Mutating a nanobody against a bacterial HIT domain-containing protein

Target, a bacterial HIT domain-containing protein: MAELPLDPRLAADCHLLGRLATTRLLLRNDQRLPWFLLVPATAAVEVCDLEPAAQQALWAQVNEVALLVRTLFPVDKLNVAAIGNVVRQLHLHVVGRRHDDYAWPGVVWGLPGAEAYPAAALARIRAAVAAHLGDRFVVAGL

Starting nanobody, numbered sequentially along the chain: QVQLQESGGGLVQPGGSLRLSCAASGTTIKNRIMGWYRQAPGKERELVASIGAYGLTNYAESVEGRFTISRDNVKNTLYLQMNSLKPEDTAMYYCRDSRSGSWGQGTQVTVSS

The predicted pose of the binder on its target:
């Protein structure tokens, strides 16, 4: 079964955690914030170009990831967005924000910098994400 | 109502260790998002470490490898083990329950050089 490749910029900047159904779940490699991306398996570049059932399924997955973020990390506010000005491939951001985070109260899109996750920290996140999402989640590399 | 009480702060020389405690009442802390924050003079309060569901811990880069967050669900107490302390770790340390938004009163840590 052919699968659309991830845009090189997403592949370079993020860790692939696994999939919810056909939607890839990524973690931006920046430990300053819990910043997840959902990349549906589609050639469409806008949410409004998806069939209505696909839109509905995608938003259910966004909501699952939003709850995941609030369950695993301290969060004062969630930010959910589809931007795509640089990376055209359709992807949805789910970002856990805190009042003490580096950009509050501004938005994080367009700001420079990242602090990579140490390998041990990433491994703990992978395990927690898999445990939280359960059977619906297919872990990357399996 | 959630009440949090920190203890274990004090004066310590660089390279030393301290263990902070946060006793919680009014809720069980098991599986909740608990965190240690700190505020140095003239600075904003910042997250130092958190522990959440499934035992997921997160640390600020400045303390990774030196500090360890943990909890004892029997005693309903959150801990912060601070090793290899540096003068820049000097701050008031606060315990927080993210769900309720409750804060403790804080405990002072001073690392003098």
């Amino acid at each position: 079964m052919a699968e659309l490749p991830l845009d090189p910029r997403l592949a370079a900047d993020c860790h692939l955690l696994g999939r919810l159904a056909t939607t890839r779940l990524l973690l931006r490699n920046d430990q300053r914030l819990p910043w997840f991306l959902l990349v549906p398996a589609t050639a469409a570049v806008e949410v409004c170009d998806l069939e209505p059932a696909a839109q509905q399924a995608l938003w259910a997955q966004v909501n699952e990831v939003a709850l995941l973020v609030r369950t695993l990390f301290p969060v004062d506010k969630l930010n959910v967005a589809a931007i795509g000005n640089v990376v055209r491939q359709l992807h949805l951001h789910v970002v856990g924000r805190r009042h003490d985070d580096y950009a509050w109260p501004g938005v994080v899109w367009g700001l420079p910098g990242a602090e990579a996750y140490p390998a041990a920290a990433l491994a703990r996140i992978r395990a927690a994400v898999a445990a939280h999402l359960g059977d619906r989640f297919v872990v990357a590399g399996l | 109502q959630v009440q949090l009480q920190e203890s274990g702060g004090g004066l310590v020389q660089p390279g030393g260790s301290l263990r902070l405690s946060c006793a919680a009442s009014g809720t069980t802390i098991k599986n909740r998002i608990m965190g240690w924050y700190r505020q140095a003079p003239g600075k904003e309060r910042e997250l130092v470490a958190s522990i959440g569901a499934y035992g997921l811990t997160n640390y600020a880069e400045s303390v990774e490898g030196r500090f360890t967050i943990s909890r004892d669900n029997v005693k309903n107490t959150l801990y912060l083990q601070m090793n290899s302390l540096k003068p820049e770790d000097t701050a008031m340390y606060y315990c927080r329950d993210s769900r309720s938004g409750s804060w403790g009163q804080g405990t002072q840590v001073t690392v003098s050089s």

All structures and binding outcomes described here are computed predictions, not measurements.

1. The first mutation is Ala53Gly, in the binder's CDR2, where the alanine only grazes the target's Thr71 and Leu72. What follows is a predicted enhancement of binding, and the variant becomes the parent. Gly53 makes a backbone-to-backbone hydrogen bond with Thr71. Removing the methyl group may help the loop settle against the end of this target helix.

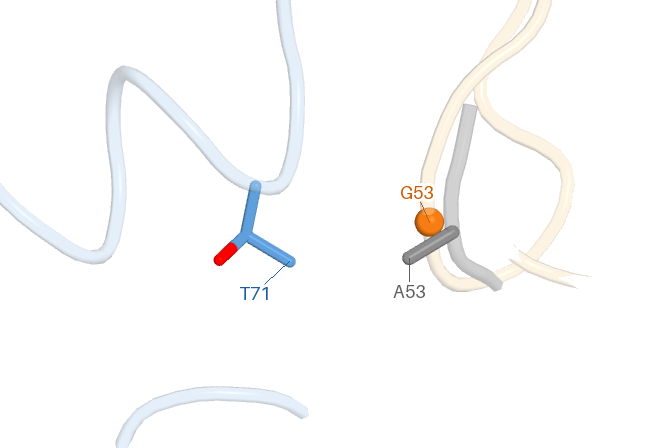
Ala53Gly beside the target's Thr71, with the old side chain in gray, the new one in orange and target residues in blue. The close-ups each come from a single predicted structure, whose polar contacts are dashed; the description keeps to bonds found in a majority of the models.

2. Ile33Leu and Leu56Gly come together. In CDR1, Ile33 rests on the target's Thr71, Phe73 and Pro74, while Leu56 in CDR2 reaches from the target's Leu72 and Phe73 across to Arg124, Ile125 and Ala128 on another helix. The result is a large loss of predicted affinity, and the parent stays. No reliable complex emerges. Glycine would leave a largely hydrophobic pocket empty, which is the likelier cause, although the two mutations cannot be separated here.

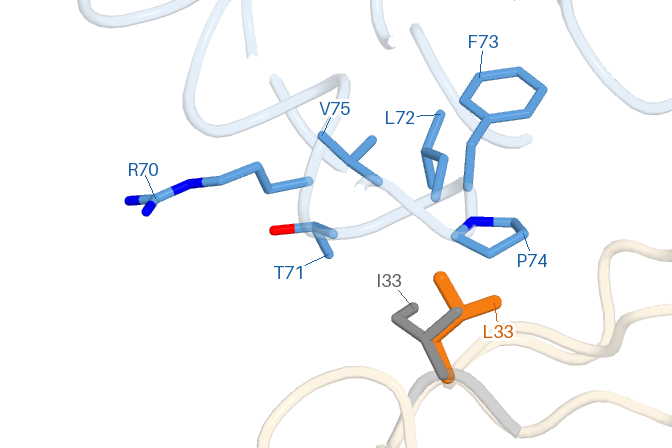
Ile33Leu overlaid on the parent's pose, near target residues Arg70 to Val75.

3. Tyr54Phe removes the hydroxyl from a CDR2 ring that lies against the target's Leu72, Ala128, Ala131 and His132. Predicted binding is severely impaired, so the mutation is dropped. The variant cannot be placed on the target with confidence. The tyrosine has no evident hydrogen bond to lose, and its contacts do not explain so large an effect.

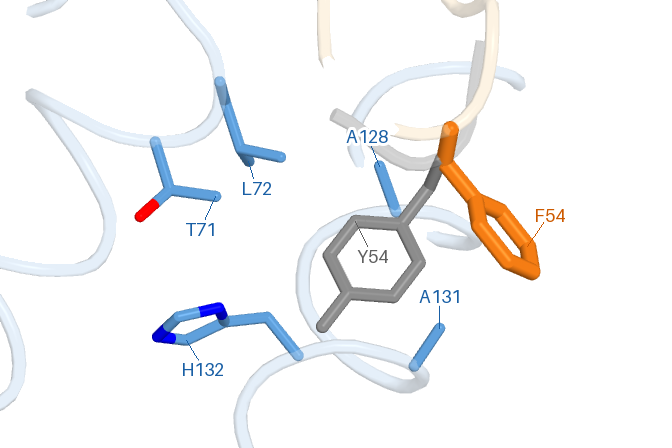
Tyr54Phe overlaid on the parent's pose, with the target's Leu72, Ala128, Ala131 and His132.

4. Asn58Leu replaces a polar CDR2 residue that touches the target's Phe73. This binder is predicted to be much looser than the parent and is set aside. Its position on the target is uncertain. Leucine would seem a natural neighbor for an aromatic ring, so the local chemistry offers no clear reason.

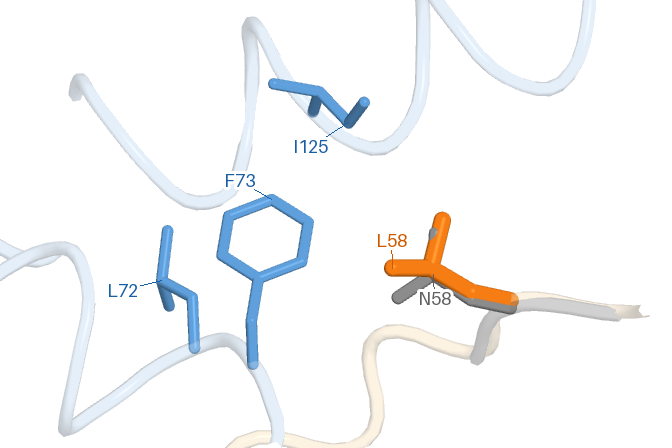
Asn58Leu overlaid on the parent's pose, with the target's Leu72, Phe73 and Ile125.

5. Thr57Asn and Asn58Asp alter adjacent CDR2 residues, the first just brushing the target's Arg124 and the second lying on its Phe73. A steep decline in binding is predicted, and neither is kept. There is no dependable pose to inspect. A carboxylate is costly to strip of water beside a hydrophobic ring, so Asp58 is suspect, but Asn57 may contribute.

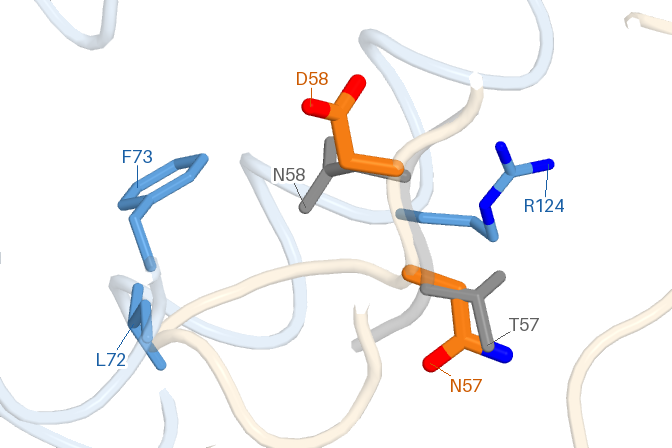
Thr57Asn and Asn58Asp overlaid on the parent's pose, with the target's Leu72, Phe73 and Arg124.

6. Next, Ile33Met is paired with Asn58Leu. The binder's Ile33 contacts the target's Thr71, Phe73 and Pro74, and its Asn58 contacts Phe73. Predicted affinity rises, and both mutations pass into the new parent. Met33 trades Thr71 for Leu72 while holding Phe73 and Pro74, and Leu58 sits on Pro74. Elsewhere, the binder's Leu56 loses touch with Ala128, and its Glu61 with Glu115. Since Leu58 alone fared badly on the same parent, its effect depends on position 33. Perhaps the flexible methionine lets both side chains fit around the target's Phe73–Pro74 loop.

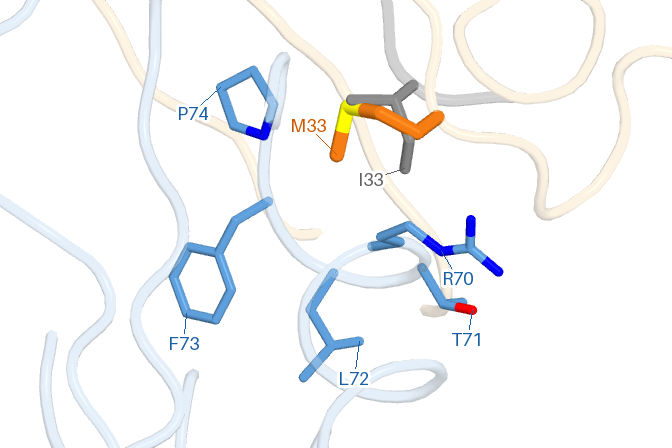
Ile33Met against the target's Arg70, Thr71, Leu72, Phe73 and Pro74.

7. This step combines Tyr54Met and Leu56Arg. Tyr54 covers the target's Leu72, Ala128, Ala131 and His132, and Leu56 nestles among its Leu72, Phe73, Arg124 and Ile125. Modelled binding is heavily impaired, and the parent stands. No convincing complex forms. Arginine would put a positive charge into a greasy pocket beside the target's own Arg124, and methionine gives up a flat ring; either could do the damage.

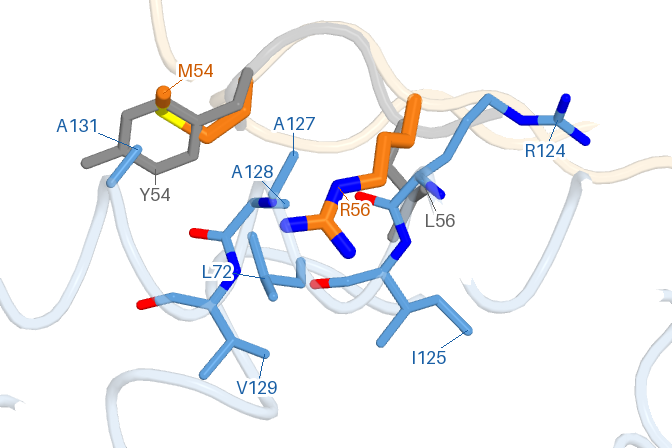
Tyr54Met and Leu56Arg overlaid on the parent's pose, with the target's Leu72, Arg124, Ile125, Ala128 and Ala131.

8. Tyr54Phe is now tried on the parent carrying Met33 and Leu58, where the tyrosine still touches the target's Leu72, Ala128, Ala131 and His132. The variant is expected to bind far more loosely and is discarded. As in step 3, it has no trustworthy pose, and the contacts give no explanation.

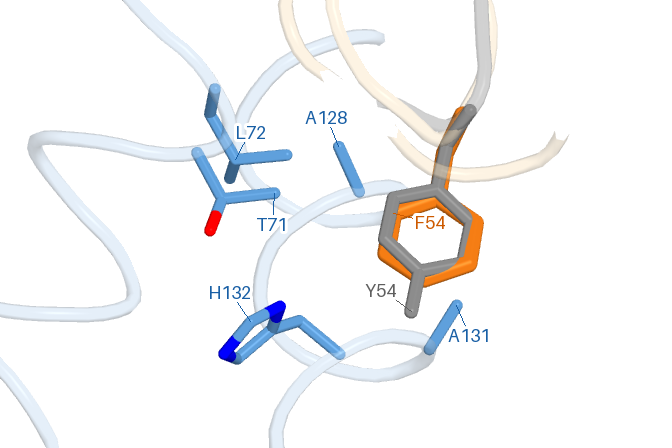
Tyr54Phe near the target's Thr71, Leu72, Ala128, Ala131 and His132.

9. Here Tyr54Phe is joined by Gly55Asp. The tyrosine has the same target neighbors as before, and the adjacent Gly55 makes no lasting contact. The prediction is enhanced binding, and the double mutant becomes the parent. Phe54 rests on Ala131 and His132, leaving Leu72 and Ala128, while the binder's Leu56 regains Ala128. Comparison with step 8 shows that Asp55 makes the difference, although it has no steady contact with the target either. It may act indirectly, by restricting the shape of the CDR2 turn.

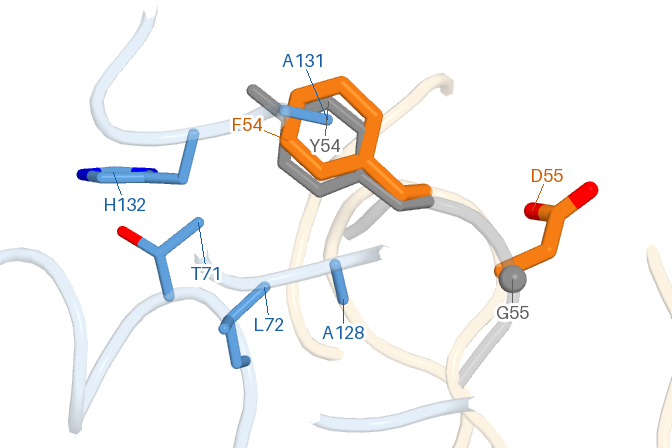
Tyr54Phe and Gly55Asp, with the target's Thr71, Leu72, Ala128, Ala131 and His132.

10. Met33Val shortens the CDR1 side chain that lies on the target's Leu72, Phe73 and Pro74. This brings a gain in predicted affinity and is carried forward. Val33 contacts Thr71, Phe73 and Pro74, as isoleucine did. In addition, the binder's framework Tyr37 now meets Asp100, and its Thr57 forms hydrogen bonds to Arg124, including one to the backbone. A compact hydrophobic residue probably covers the loop while letting the surrounding surfaces fit more closely.

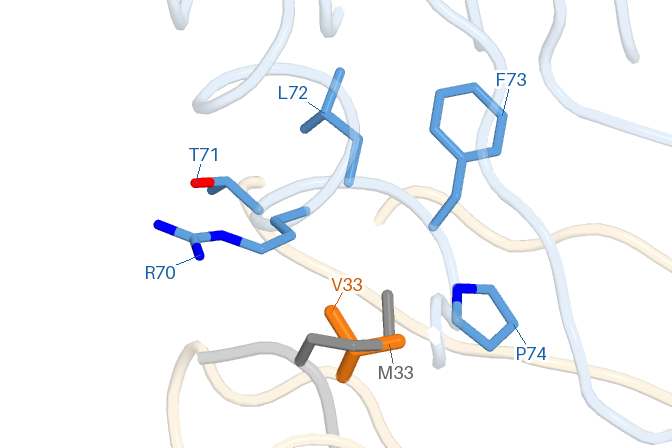
Met33Val beside the target's Arg70, Thr71, Leu72, Phe73 and Pro74.

11. Gly53Phe and Leu56Gln are introduced together. Gly53 makes the backbone hydrogen bond to the target's Thr71, and Leu56 fills the pocket formed by its Leu72, Phe73, Arg124, Ile125 and Ala128. Predicted binding is badly impaired, and the pair is rejected. No pose can be assigned with confidence. A phenyl ring could crowd the close approach of the backbones, and an amide is a poor match for the pocket, but this step cannot apportion the blame.

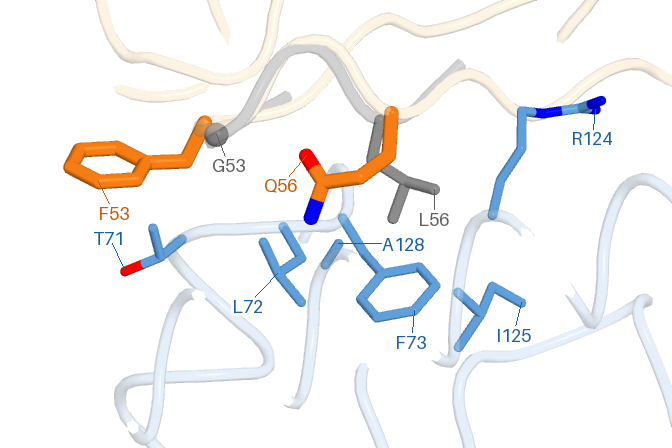
Gly53Phe and Leu56Gln overlaid on the parent's pose, with the target's Thr71, Leu72, Phe73, Arg124, Ile125 and Ala128.

12. Gly53Ala is combined with Arg99Glu. The glycine is hydrogen bonded to the target's Thr71, whereas Arg99, in the binder's CDR3, has no consistent partner on the target. The variant is predicted to be about on par with the parent, which is retained. Ala53 keeps the backbone bond and also leans on Thr71, and the binder's Phe54 picks up Leu72. Glu99 stays out of contact, which may be why the charge reversal is tolerated.

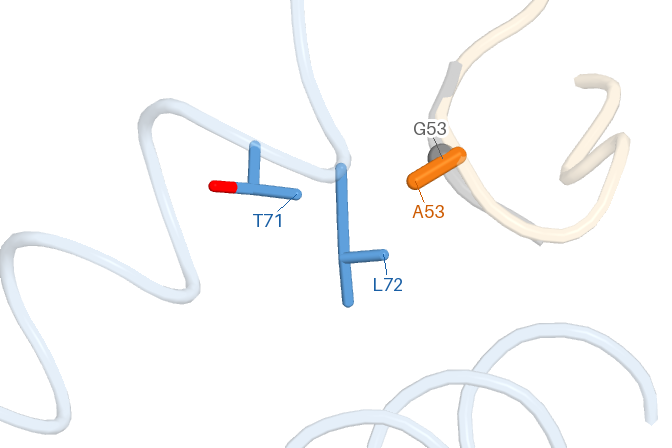
Gly53Ala with the target's Thr71 and Leu72.

13. Gly53Ala now comes with Leu58Asn. Gly53 bonds to the target's Thr71, and in this parent Leu58 bridges the target's Phe73 and Ile125. Binding is predicted to weaken, so the parent is unchanged. Ala53 behaves as in step 12, with Phe54 again reaching Leu72. Asn58 keeps Phe73 but loses Ile125, and the binder's Thr57 gives up its hydrogen bonds to Arg124. This points to the asparagine, which presumably holds this part of CDR2 against the helix less well than leucine does.

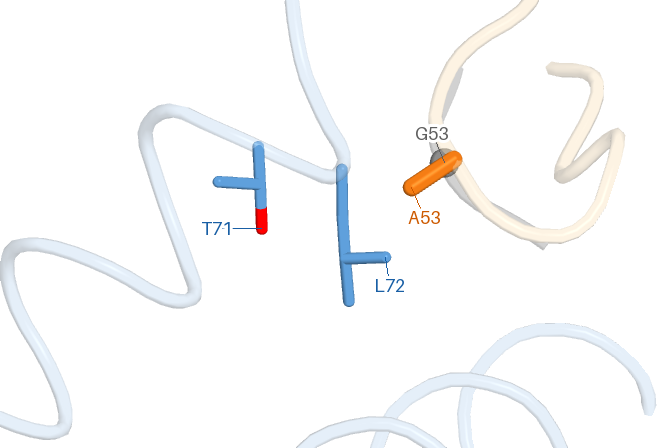
Gly53Ala in the double mutant, next to the target's Thr71 and Leu72.

14. Thr57Glu changes the CDR2 residue that hydrogen bonds to the target's Arg124. Predicted affinity is at parity, and threonine stays. Glu57 retains the backbone hydrogen bond but loses the other, and no salt bridge appears despite the opposite charges. The backbone interaction may matter more here than the side chain.

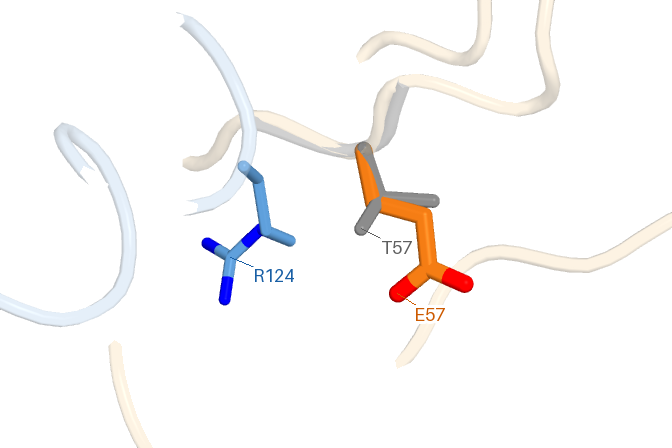
Thr57Glu beside the target's Arg124.

15. Leu56Gln is made on its own, replacing the leucine held among the target's Leu72, Phe73, Arg124, Ile125 and Ala128. Modelled binding is greatly impaired, and the leucine is kept. Gln56 still touches Leu72, Arg124 and Ala128, and even hydrogen bonds to the Leu72 backbone, but it loses Phe73 and Ile125. The new bond apparently cannot repay the lost hydrophobic packing. This mutation alone could account for the result of step 11.

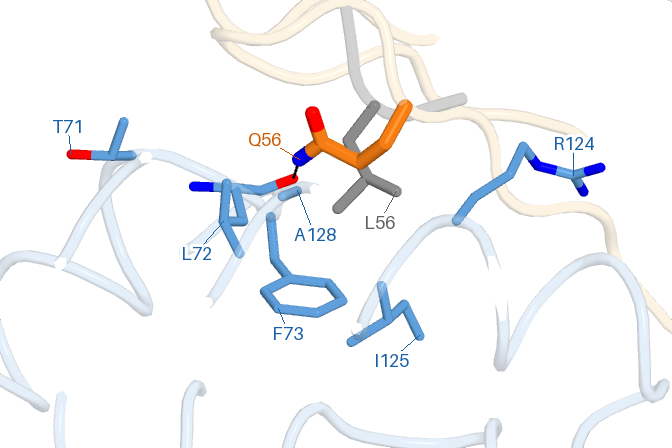
Leu56Gln among the target's Thr71, Leu72, Phe73, Arg124, Ile125 and Ala128.

16. Gly53Ala is made singly, at the residue whose backbone pairs with the target's Thr71. The binder is expected to hold about as tightly as the parent, which keeps its place. The hydrogen bond survives, Ala53 rests on Thr71, and the binder's Phe54 gains Leu72, all without net benefit. The advantage of glycine in step 1 thus seems to depend on its surroundings, and the loss in step 13 is best assigned to Leu58Asn.

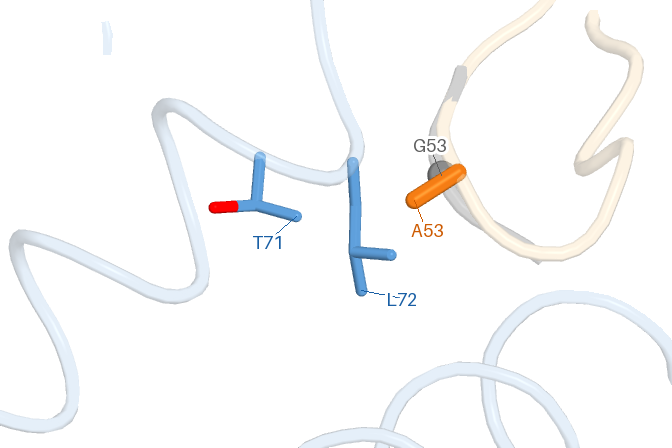
The single mutation Gly53Ala, with the target's Thr71 and Leu72.

17. Leu58Asp puts a charge where the binder's leucine lies on the target's Phe73 and Ile125. A large drop in binding is predicted, and the mutation is not adopted. Asp58 makes no stable contact, and the binder also loses the Thr57 hydrogen bonds to Arg124 and the Tyr37 contact with Asp100. The carboxylate probably prefers water to this hydrophobic patch, loosening the interface around it. On this parent, the predictions rank leucine above asparagine and aspartate lowest.

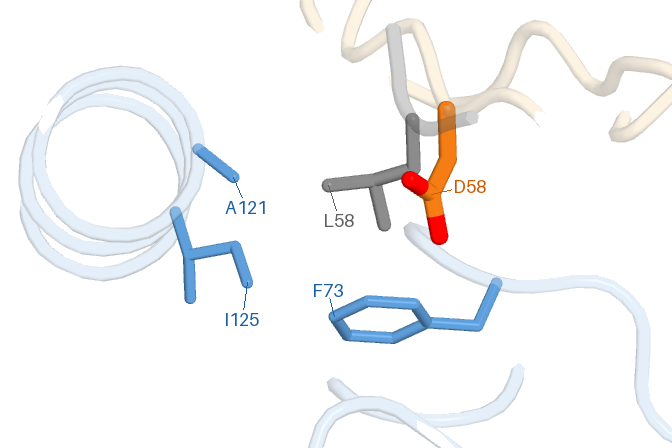
Leu58Asp with the target's Phe73, Ala121 and Ile125.

The best design is the one from step 10, which differs from the start by Ile33Val, Ala53Gly, Tyr54Phe, Gly55Asp and Asn58Leu. It has a confidently modelled interface and is predicted to bind far better than the starting nanobody.

Final sequence: QVQLQESGGGLVQPGGSLRLSCAASGTTIKNRVMGWYRQAPGKERELVASIGGFDLTLYAESVEGRFTISRDNVKNTLYLQMNSLKPEDTAMYYCRDSRSGSWGQGTQVTVSS

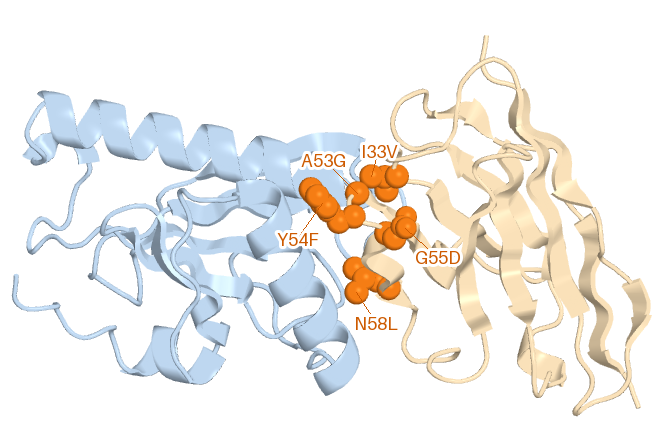
The final complex, with the target in pale blue, the binder in pale orange and the side chains that differ from the start as orange spheres.

The predictions favor a binder that covers the target's hydrophobic surface between Thr71–Pro74 and the helix running through Arg124 to His132. At its center they favor leucine at binder position 56, supported by Leu58 on the target's Phe73 and Ile125 and a compact hydrophobic residue, best valine, at binder position 33. Position 53 suits glycine or alanine, with its backbone bonded to the target's Thr71. An aromatic residue at binder position 54 covers the target's Ala131 and His132, and position 57, whether threonine or glutamate, keeps a backbone hydrogen bond to the target's Arg124.

Around this core, the binder's Tyr37 and Leu47 meet the target's Asp100, its Ser50 touches Pro74, and its Arg96 forms a salt bridge with Asp76. None of these was mutated, so their importance is untested. The predictions argue against shrinking Leu56 or making it polar or charged, against aspartate at position 58, and, less certainly, against bulk at position 53. They also warn against judging mutations in isolation: Phe54 helps only alongside Asp55, and Leu58 only once Ile33 has been replaced.